# Nanobody substitutions at the PH domain of Ras GTPase-activating protein 3

A site that mixes hydrophobic side chains, charged groups and exposed backbone poses a chemical problem: a binder must cover the nonpolar surface while replacing the hydrogen bonds that polar groups make with water. Here the site lay on the PH domain of rat Ras GTPase-activating protein 3, and the binder was a 121-residue nanobody. All structures and binding outcomes were predictions, with no measurements behind them.

Target sequence: ILLKEGFMIKRAQGRKRFGMKNFKKRWFRLTNHEFTYQKSKGDQPLCNIPIENILAVERLEEESFRMKNMFQVIQPERALYIQANNCVEAKDWIDILTKVSQ

Starting nanobody: EVKLVESGGGLVQPGGSLRLSCAASGRTISGFFMGWYRQTPGKQRDLVAGISPSGTTKYGDSVKGRFTISRDNTKNTVYLQMNSLKPEDTAVYYCAALPILRASGRVKTYWGQGTQVTVSS

The two are predicted to dock like this:
């Protein structure tokens, strides 16, 4: 069942620089089974994260990337760094991701 | 660099309790996701319990309601209280620390040596 979806900005893998050039716009989808993202709505997923692999969802301090409304999704092998469109949306995404992964 | 040392394992009867400890050194654990994993021979390590820097906990389905993870920042230690133990809980238990680190997005996990828990009559 689809719980939430929408565009957010995700940090590109492998880059050390802080700034918008290292971030990509992605369409995210959350179901009760998985969290996925793709280039655009309707595209094939670039990444599929089973909810059982989500260890934690944590807000990031602005100092981390010099960007507001950032949060991370922690998995055993990697973390995703995501910027929501505003603080309300960041809170909403963090809350639902946390609930689903508990 | 973080060094993790588990203790508190042992032999216990079904229905009994044990408290595992994971003492961390090298860095404070306040900024880490801390977890307990367990492994039986021939199988991969399974998450038993985890606790985030913000205090959010996560439990494996088979241990919910019986196990409790906690941390004590003054002792730089993470605990796993295991109650109502069953033979199926028999395994080597490992402490893990996942730093909430860097811009790279890669998470390097630090592991302890493991402590044996055996539940049998």
């Amino acid at each position: 069942i689809l719980l939430k979806e929408g565009f957010m900005i995700k940090r590109a893998q492998g880059r050390k620089r802080f700034g918008m050039k290292n971030f990509k716009k992605r369409w995210f989808r959350l179901t009760n089974h998985e969290f996925t993202y793709q280039k655009s709505k309707g595209d094939q997923p670039l990444c599929n994260i089973p909810i059982e692999n989500i260890l934690a969802v944590e807000r990031l301090e602005e100092e981390s990337f010099r960007m507001k409304n950032m949060f991370q999704v922690i998995q055993p092998e990697r973390a995703l760094y995501i910027q929501a469109n505003n603080c309300v949306e960041a809170k909403d995404w963090i809350d639902i991701l946390t609930k689903v992964s508990q | 660099e973080v060094k993790l040392v588990e203790s508190g394992g042992g032999l216990v009867q079904p229905g009994g309790s044990l408290r595992l400890s994971c003492a961390a050194s090298g860095r404070t654990i306040s900024g880490f996701f801390m977890g307990w994993y367990r492994q039986t021979p021939g199988k991969q390590r399974d998450l038993v319990a985890g606790i985030s820097p913000s205090g959010t906990t996560k439990y494996g389905d088979s241990v919910k309601g019986r196990f409790t993870i906690s941390r004590d920042n003054t002792k730089n230690t993470v605990y796993l209280q295991m109650n109502s133990l069953k033979p199926e809980d028999t395994a080597v238990y490992y402490c893990a620390a996942l730093p909430i680190l860097r811009a790279s997005g890669r998470v390097k996990t630090y592991w302890g040596q493991g402590t044996q828990v055996t539940v049998s009559s």

Residues are numbered sequentially along each chain, not by an antibody scheme. Each round modified the best design so far, called the parent.

## Round 1: F33V

Binder Phe33, in CDR1, rested against target Leu55 and Ala56. Relative to the parent, F33V made the nanobody a much poorer predicted binder. No reliable complex emerged, suggesting that valine was too short to replace the ring on this hydrophobic patch.

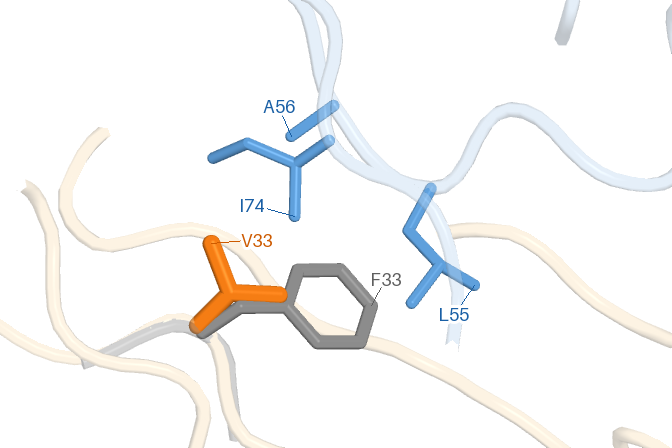
F33V beside target Leu55, Ala56 and Ile74, with the old side chain gray, the new one orange and target residues blue. In every panel, a dashed line is a polar contact in that particular model; a bond that most other predictions lack is treated as absent in the text.

## Round 2: R102S

Binder Arg102, in CDR3, hydrogen-bonded through its backbone to target Tyr81. The prediction for R102S was better binding, and it was carried forward. Serine kept that bond, binder Ile100 gained a backbone bond to the same tyrosine, and binder Leu101 met target Ser64 and Phe65. Removing the long cationic side chain may have let the loop settle closer.

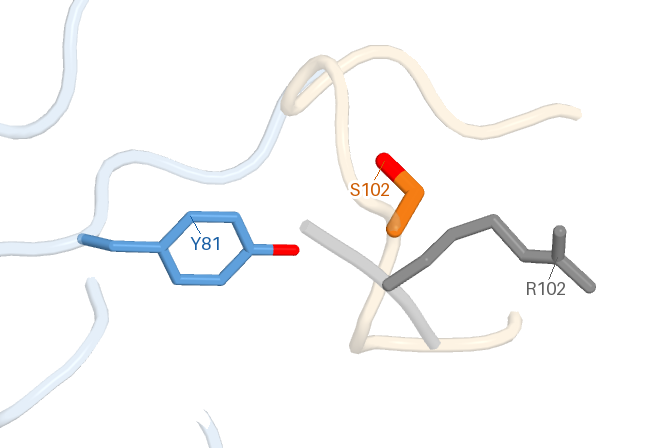
R102S beside target Tyr81.

## Round 3: I100G, A103E and S104G

In CDR3, Ile100 contacted target Gln72, Ile74 and Tyr81, while Ala103 and Ser104 made backbone hydrogen bonds to target Arg11 and Gly14, respectively. Engineered into the parent, I100G, A103E and S104G greatly loosened modelled binding. Both glycines only grazed the target, and Glu103 found no steady partner. Lost packing and added flexibility were plausible causes, but this round could not separate the substitutions.

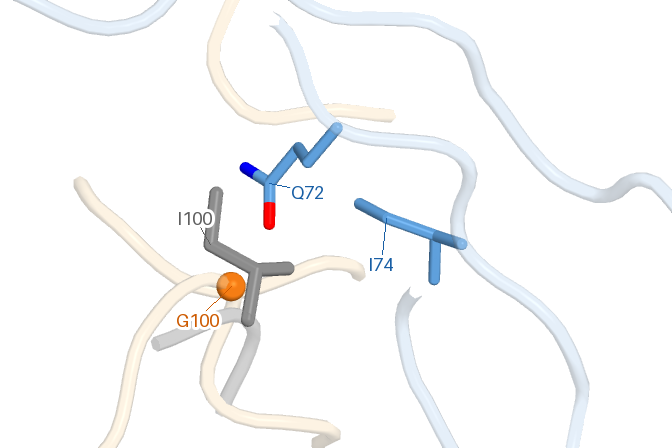
I100G beside target Gln72 and Ile74.

## Round 4: S52F, I100L and R106F

Ser52, in CDR2, hydrogen-bonded to target Glu58. In CDR3, Ile100 lay against target Gln72 and Ile74, and Arg106 brushed target Gln13 and Glu77. The S52F, I100L and R106F variant was predicted to be far less able to bind. It could not be placed with confidence, so no contacts showed which change was responsible.

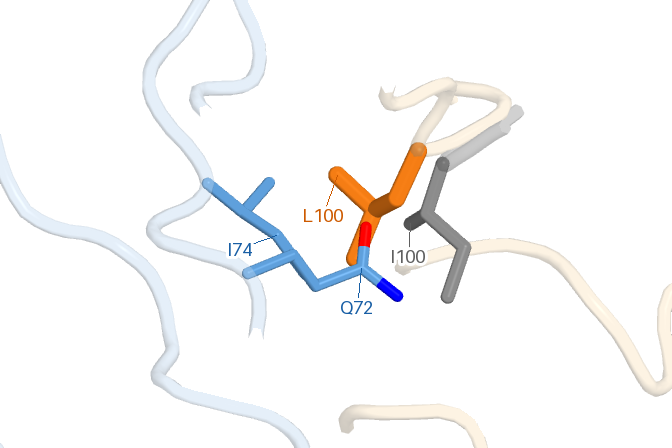
I100L, overlaid on the parent's pose, beside target Gln72 and Ile74.

## Round 5: S52G

Binder Ser52 both touched and hydrogen-bonded to target Glu58. Against the target, S52G made for a worse predicted binder. Glycine scarcely reached the glutamate, and although binder Pro53 now touched it, binder Lys58 lost its packing against target Leu55. The missing hydroxyl probably accounted for the decline.

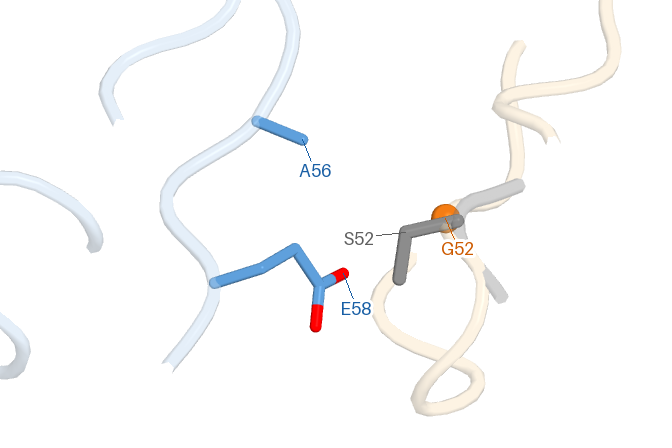
S52G beside target Ala56 and Glu58.

## Round 6: S104H

Binder Ser104 sat against target Gly14, their backbones hydrogen-bonded. Compared with the parent, S104H gave a poorer computed binder. Histidine lost these contacts and only skimmed target Arg11 and Arg15. Its ring may have been too bulky for the two backbones to meet.

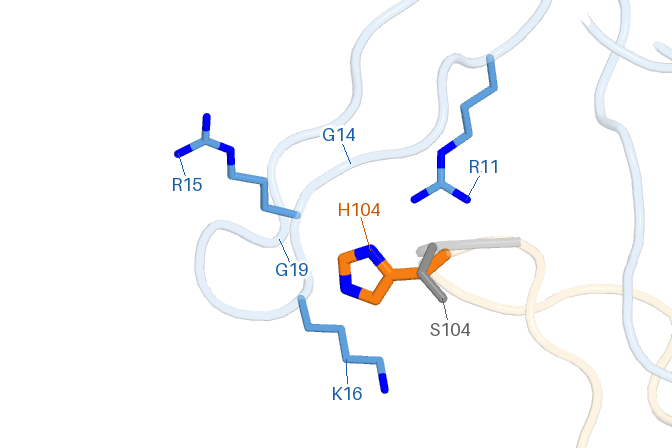
S104H near target Arg11, Gly14 and Arg15.

## Round 7: I100Y

Binder Ile100 lay against target Gln72 and Ile74, with a backbone bond to target Tyr81. For I100Y, the expectation was worse binding. Tyrosine kept the packing and reached target Glu58, but the backbone bond disappeared, as did contact between binder Lys58 and target Leu55. The larger ring may have displaced the binder from its seat.

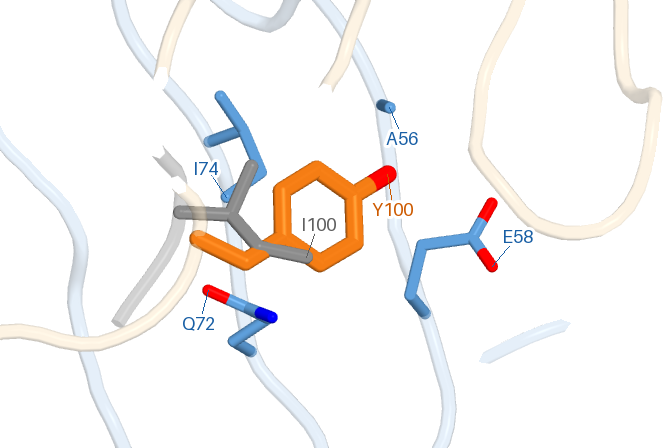
I100Y beside target Glu58, Gln72 and Ile74.

## Round 8: A103E

Binder Ala103 hydrogen-bonded through its backbone to target Arg11. Introduced alone, A103E loosened predicted binding. Glutamate kept that bond but formed no salt bridge with the arginine. Binder Ser104 lost its bond to target Gly14, and binder Ile100 switched its backbone bond from target Tyr81 to Gln72. The new charge apparently disturbed the loop without compensation.

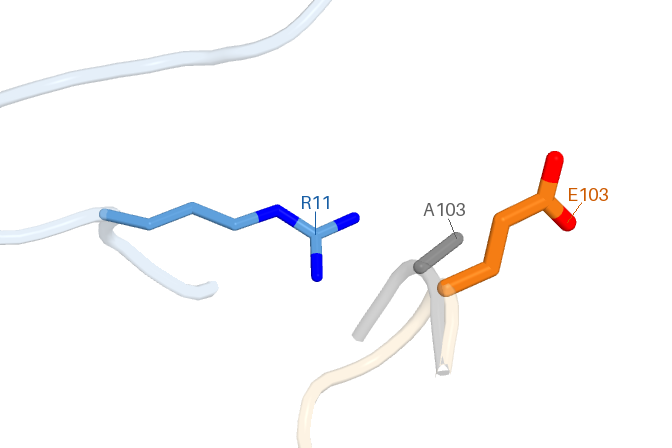
A103E beside target Arg11.

## Round 9: L101R, S102E and R106S

In CDR3, Leu101 nestled against target Ser64, Phe65 and Tyr81, Ser102 made a backbone bond to that tyrosine, and Arg106 hardly engaged the target. Together, L101R, S102E and R106S were predicted to leave the nanobody less able to bind. Arg101 formed a salt bridge with target Glu58 and contacted target Leu60 and Gln72, while Glu102 kept the backbone bond and Ser106 stayed peripheral. The ion pair may not have repaid the lost packing against the aromatic rings, though no substitution was isolated.

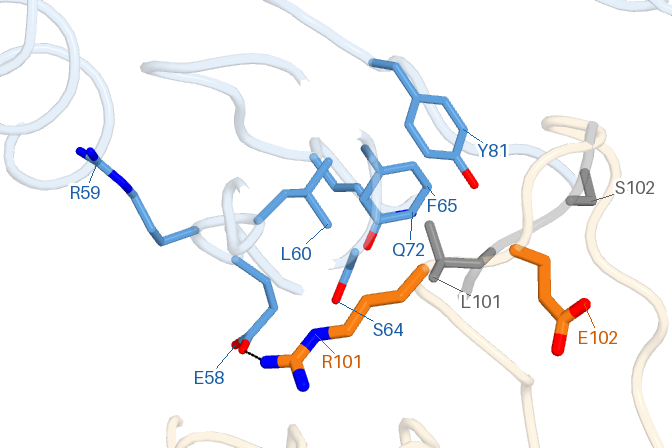
L101R and S102E among target Glu58, Leu60, Phe65, Gln72 and Tyr81.

## Round 10: S52K

Binder Ser52 was a small hydrogen-bonding partner for target Glu58. S52K made for a far worse binder in the predictions. Although lysine could in principle pair with glutamate, no dependable pose was found. Given the glycine result, the position seemed to need a side chain both polar and compact.

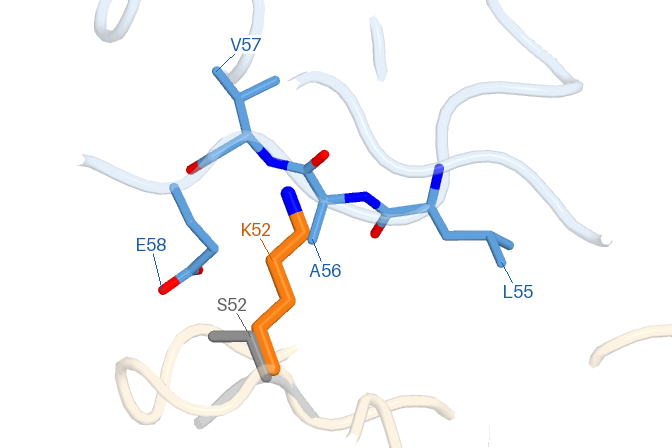
S52K, overlaid on the parent's pose, near target Leu55, Ala56 and Glu58.

## Round 11: L101Y, S102V and T109W

In CDR3, Leu101 touched target Ser64, Phe65 and Tyr81, Ser102 bonded to that tyrosine, and Thr109 hydrogen-bonded to the backbone of target Pro76. Relative to the parent, L101Y, S102V and T109W produced a better predicted binder, and all three were retained.

Tyr101 stayed against target Ser64 and Phe65 and added hydrogen bonds to target Ser64 and Gln72. Val102 preserved the backbone bond. Trp109 kept the bond to target Pro76 while covering that proline and target Leu55. The added aromatic surface probably outweighed losses at binder Leu98 and Ile100, but the credit could not be divided.

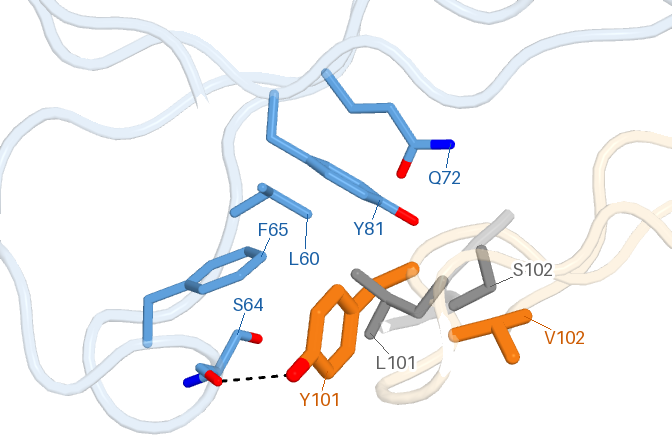
L101Y and S102V among target Ser64, Phe65, Gln72 and Tyr81.

## Round 12: F33T

Binder Phe33 still covered target Leu55 and Ala56. The computed outcome for F33T was much worse binding. As with valine, no credible complex formed, reinforcing the inference that a small branched side chain could not replace the ring.

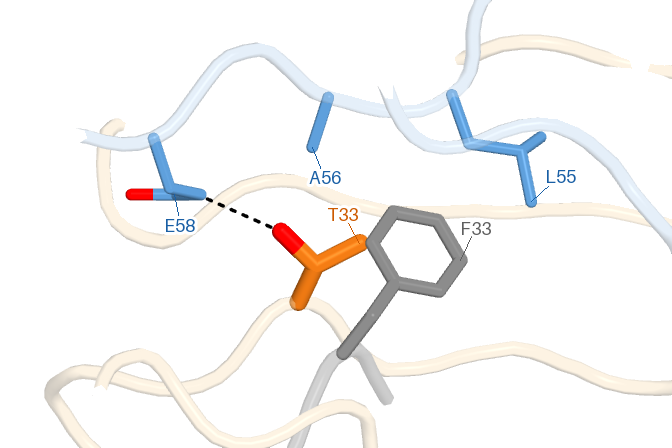
F33T near target Leu55, Ala56 and Glu58.

## Round 13: A103W

Binder Ala103 held target Arg11 through a backbone hydrogen bond. Built into the parent, A103W left predicted binding about the same and was not kept. Tryptophan retained the bond and lay against target Arg11, Phe23 and Phe65, while binder Tyr101 left target Ser64 and bonded to target Glu58. Gains and losses may have cancelled.

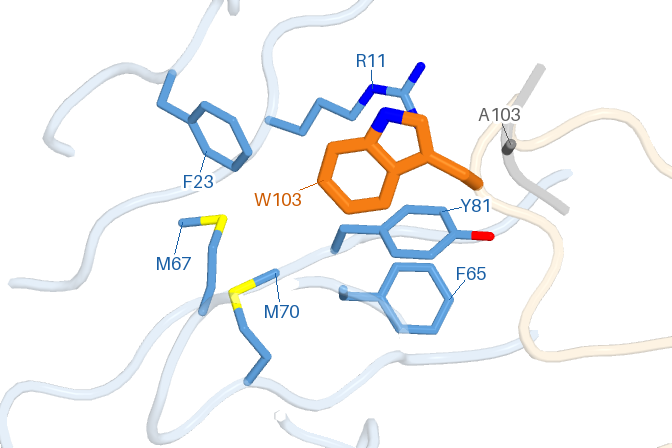
A103W among target Arg11, Phe23 and Phe65.

## Round 14: G105E

Gly105, in CDR3, lightly touched target Arg11, Ala79 and Tyr81. The G105E variant was expected to be less able to bind. Glutamate reached target Gln13 and Tyr81, but binder Tyr101 lost its bond to target Ser64 and its contact with target Phe65. Glycine may have permitted a loop shape that glutamate strained.

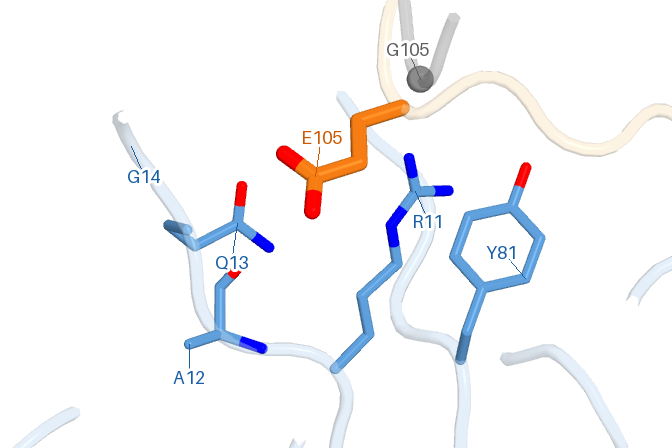
G105E near target Arg11, Gln13 and Tyr81.

## Round 15: V107Y

Val107, in CDR3, leaned on target Glu77 and Arg78. V107Y made for a better modelled binder and was carried forward. Tyrosine kept both contacts, extended to target Ala79 and hydrogen-bonded to the backbone of target Gln75 and Arg78. A ring bearing a hydroxyl likely suited this exposed loop well enough to offset the loss of binder Tyr101's contacts with target Ser64 and Phe65.

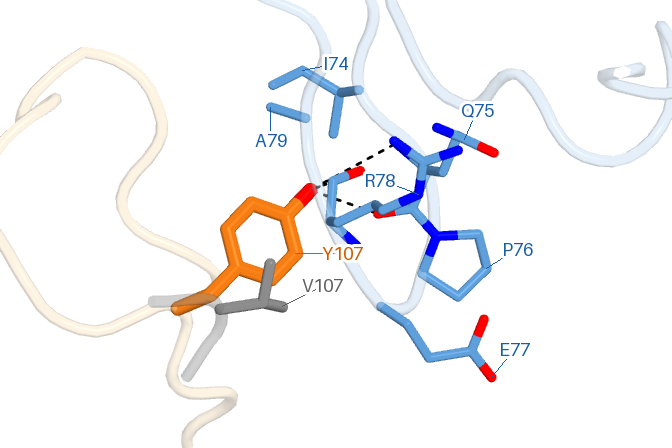
V107Y beside target Gln75, Glu77, Arg78 and Ala79.

## Round 16: S52H, I100F and Y107F

Binder Ser52 bonded to target Glu58, binder Ile100 contacted target Glu58, Gln72 and Ile74, and binder Tyr107 bonded to target Gln75 and Arg78. Relative to the parent, S52H, I100F and Y107F gave a far poorer predicted binder. No trustworthy pose remained to explain this. Crowding at binder positions 52 and 100 would fit earlier rounds, and loss of the tyrosine hydroxyl could have contributed.

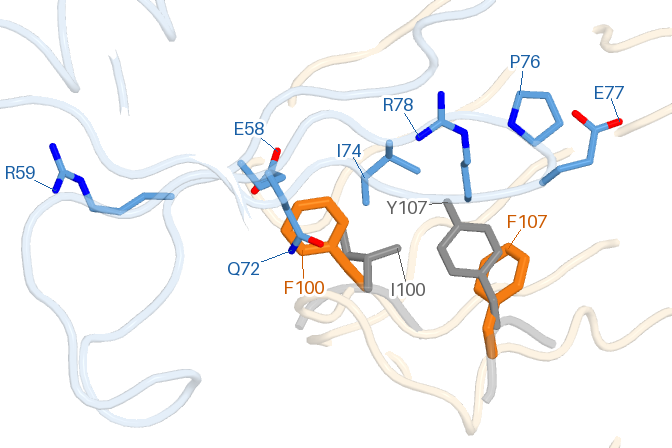
Y107F and I100F, overlaid on the parent's pose, near target Glu58, Gln72, Ile74, Glu77 and Arg78.

## The resulting design

The best design came from round 15 and was predicted to bind far better than the start. It carried L101Y, R102V (by way of serine), V107Y and T109W.

Final sequence: EVKLVESGGGLVQPGGSLRLSCAASGRTISGFFMGWYRQTPGKQRDLVAGISPSGTTKYGDSVKGRFTISRDNTKNTVYLQMNSLKPEDTAVYYCAALPIYVASGRYKWYWGQGTQVTVSS

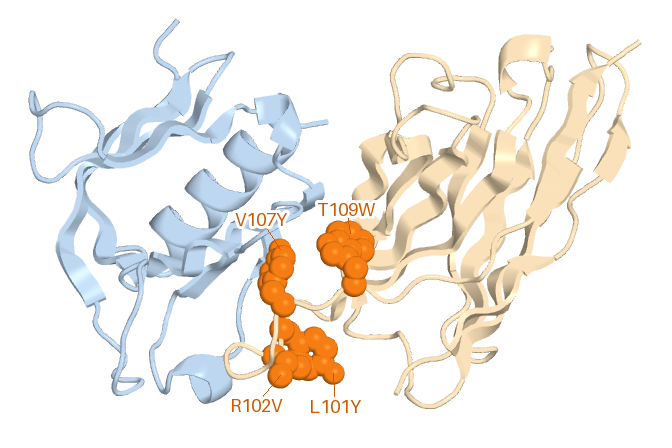
The final complex, with the target pale blue, the binder pale orange and side chains differing from the start as orange spheres.

## What the predictions favored

The predictions favored keeping binder Phe33 over target Leu55 and Ala56, and the small hydroxyl-bearing binder Ser52 beside target Glu58. Binder Ser54 and Lys58 also supplied hydrogen bonds but were never varied. In CDR3, the preferred residues were a branched aliphatic Ile100 against target Ile74, and the compact Ser104 and Gly105.

Larger aromatic side chains suited other parts of CDR3. Binder Tyr107, which combined packing with hydrogen bonds to the target backbone, had the clearest support. Binder Tyr101, Val102 and Trp109 were favored only as a group, and tryptophan at position 103 was merely tolerated.

The models disfavored shrinking binder residue 33, enlarging or removing the side chain at 52, and introducing tyrosine at 100, histidine at 104 or glutamate at 103 or 105. An opposite charge nearby on the target was not reason enough to add a charged residue, since every variant that did so was predicted to bind less well.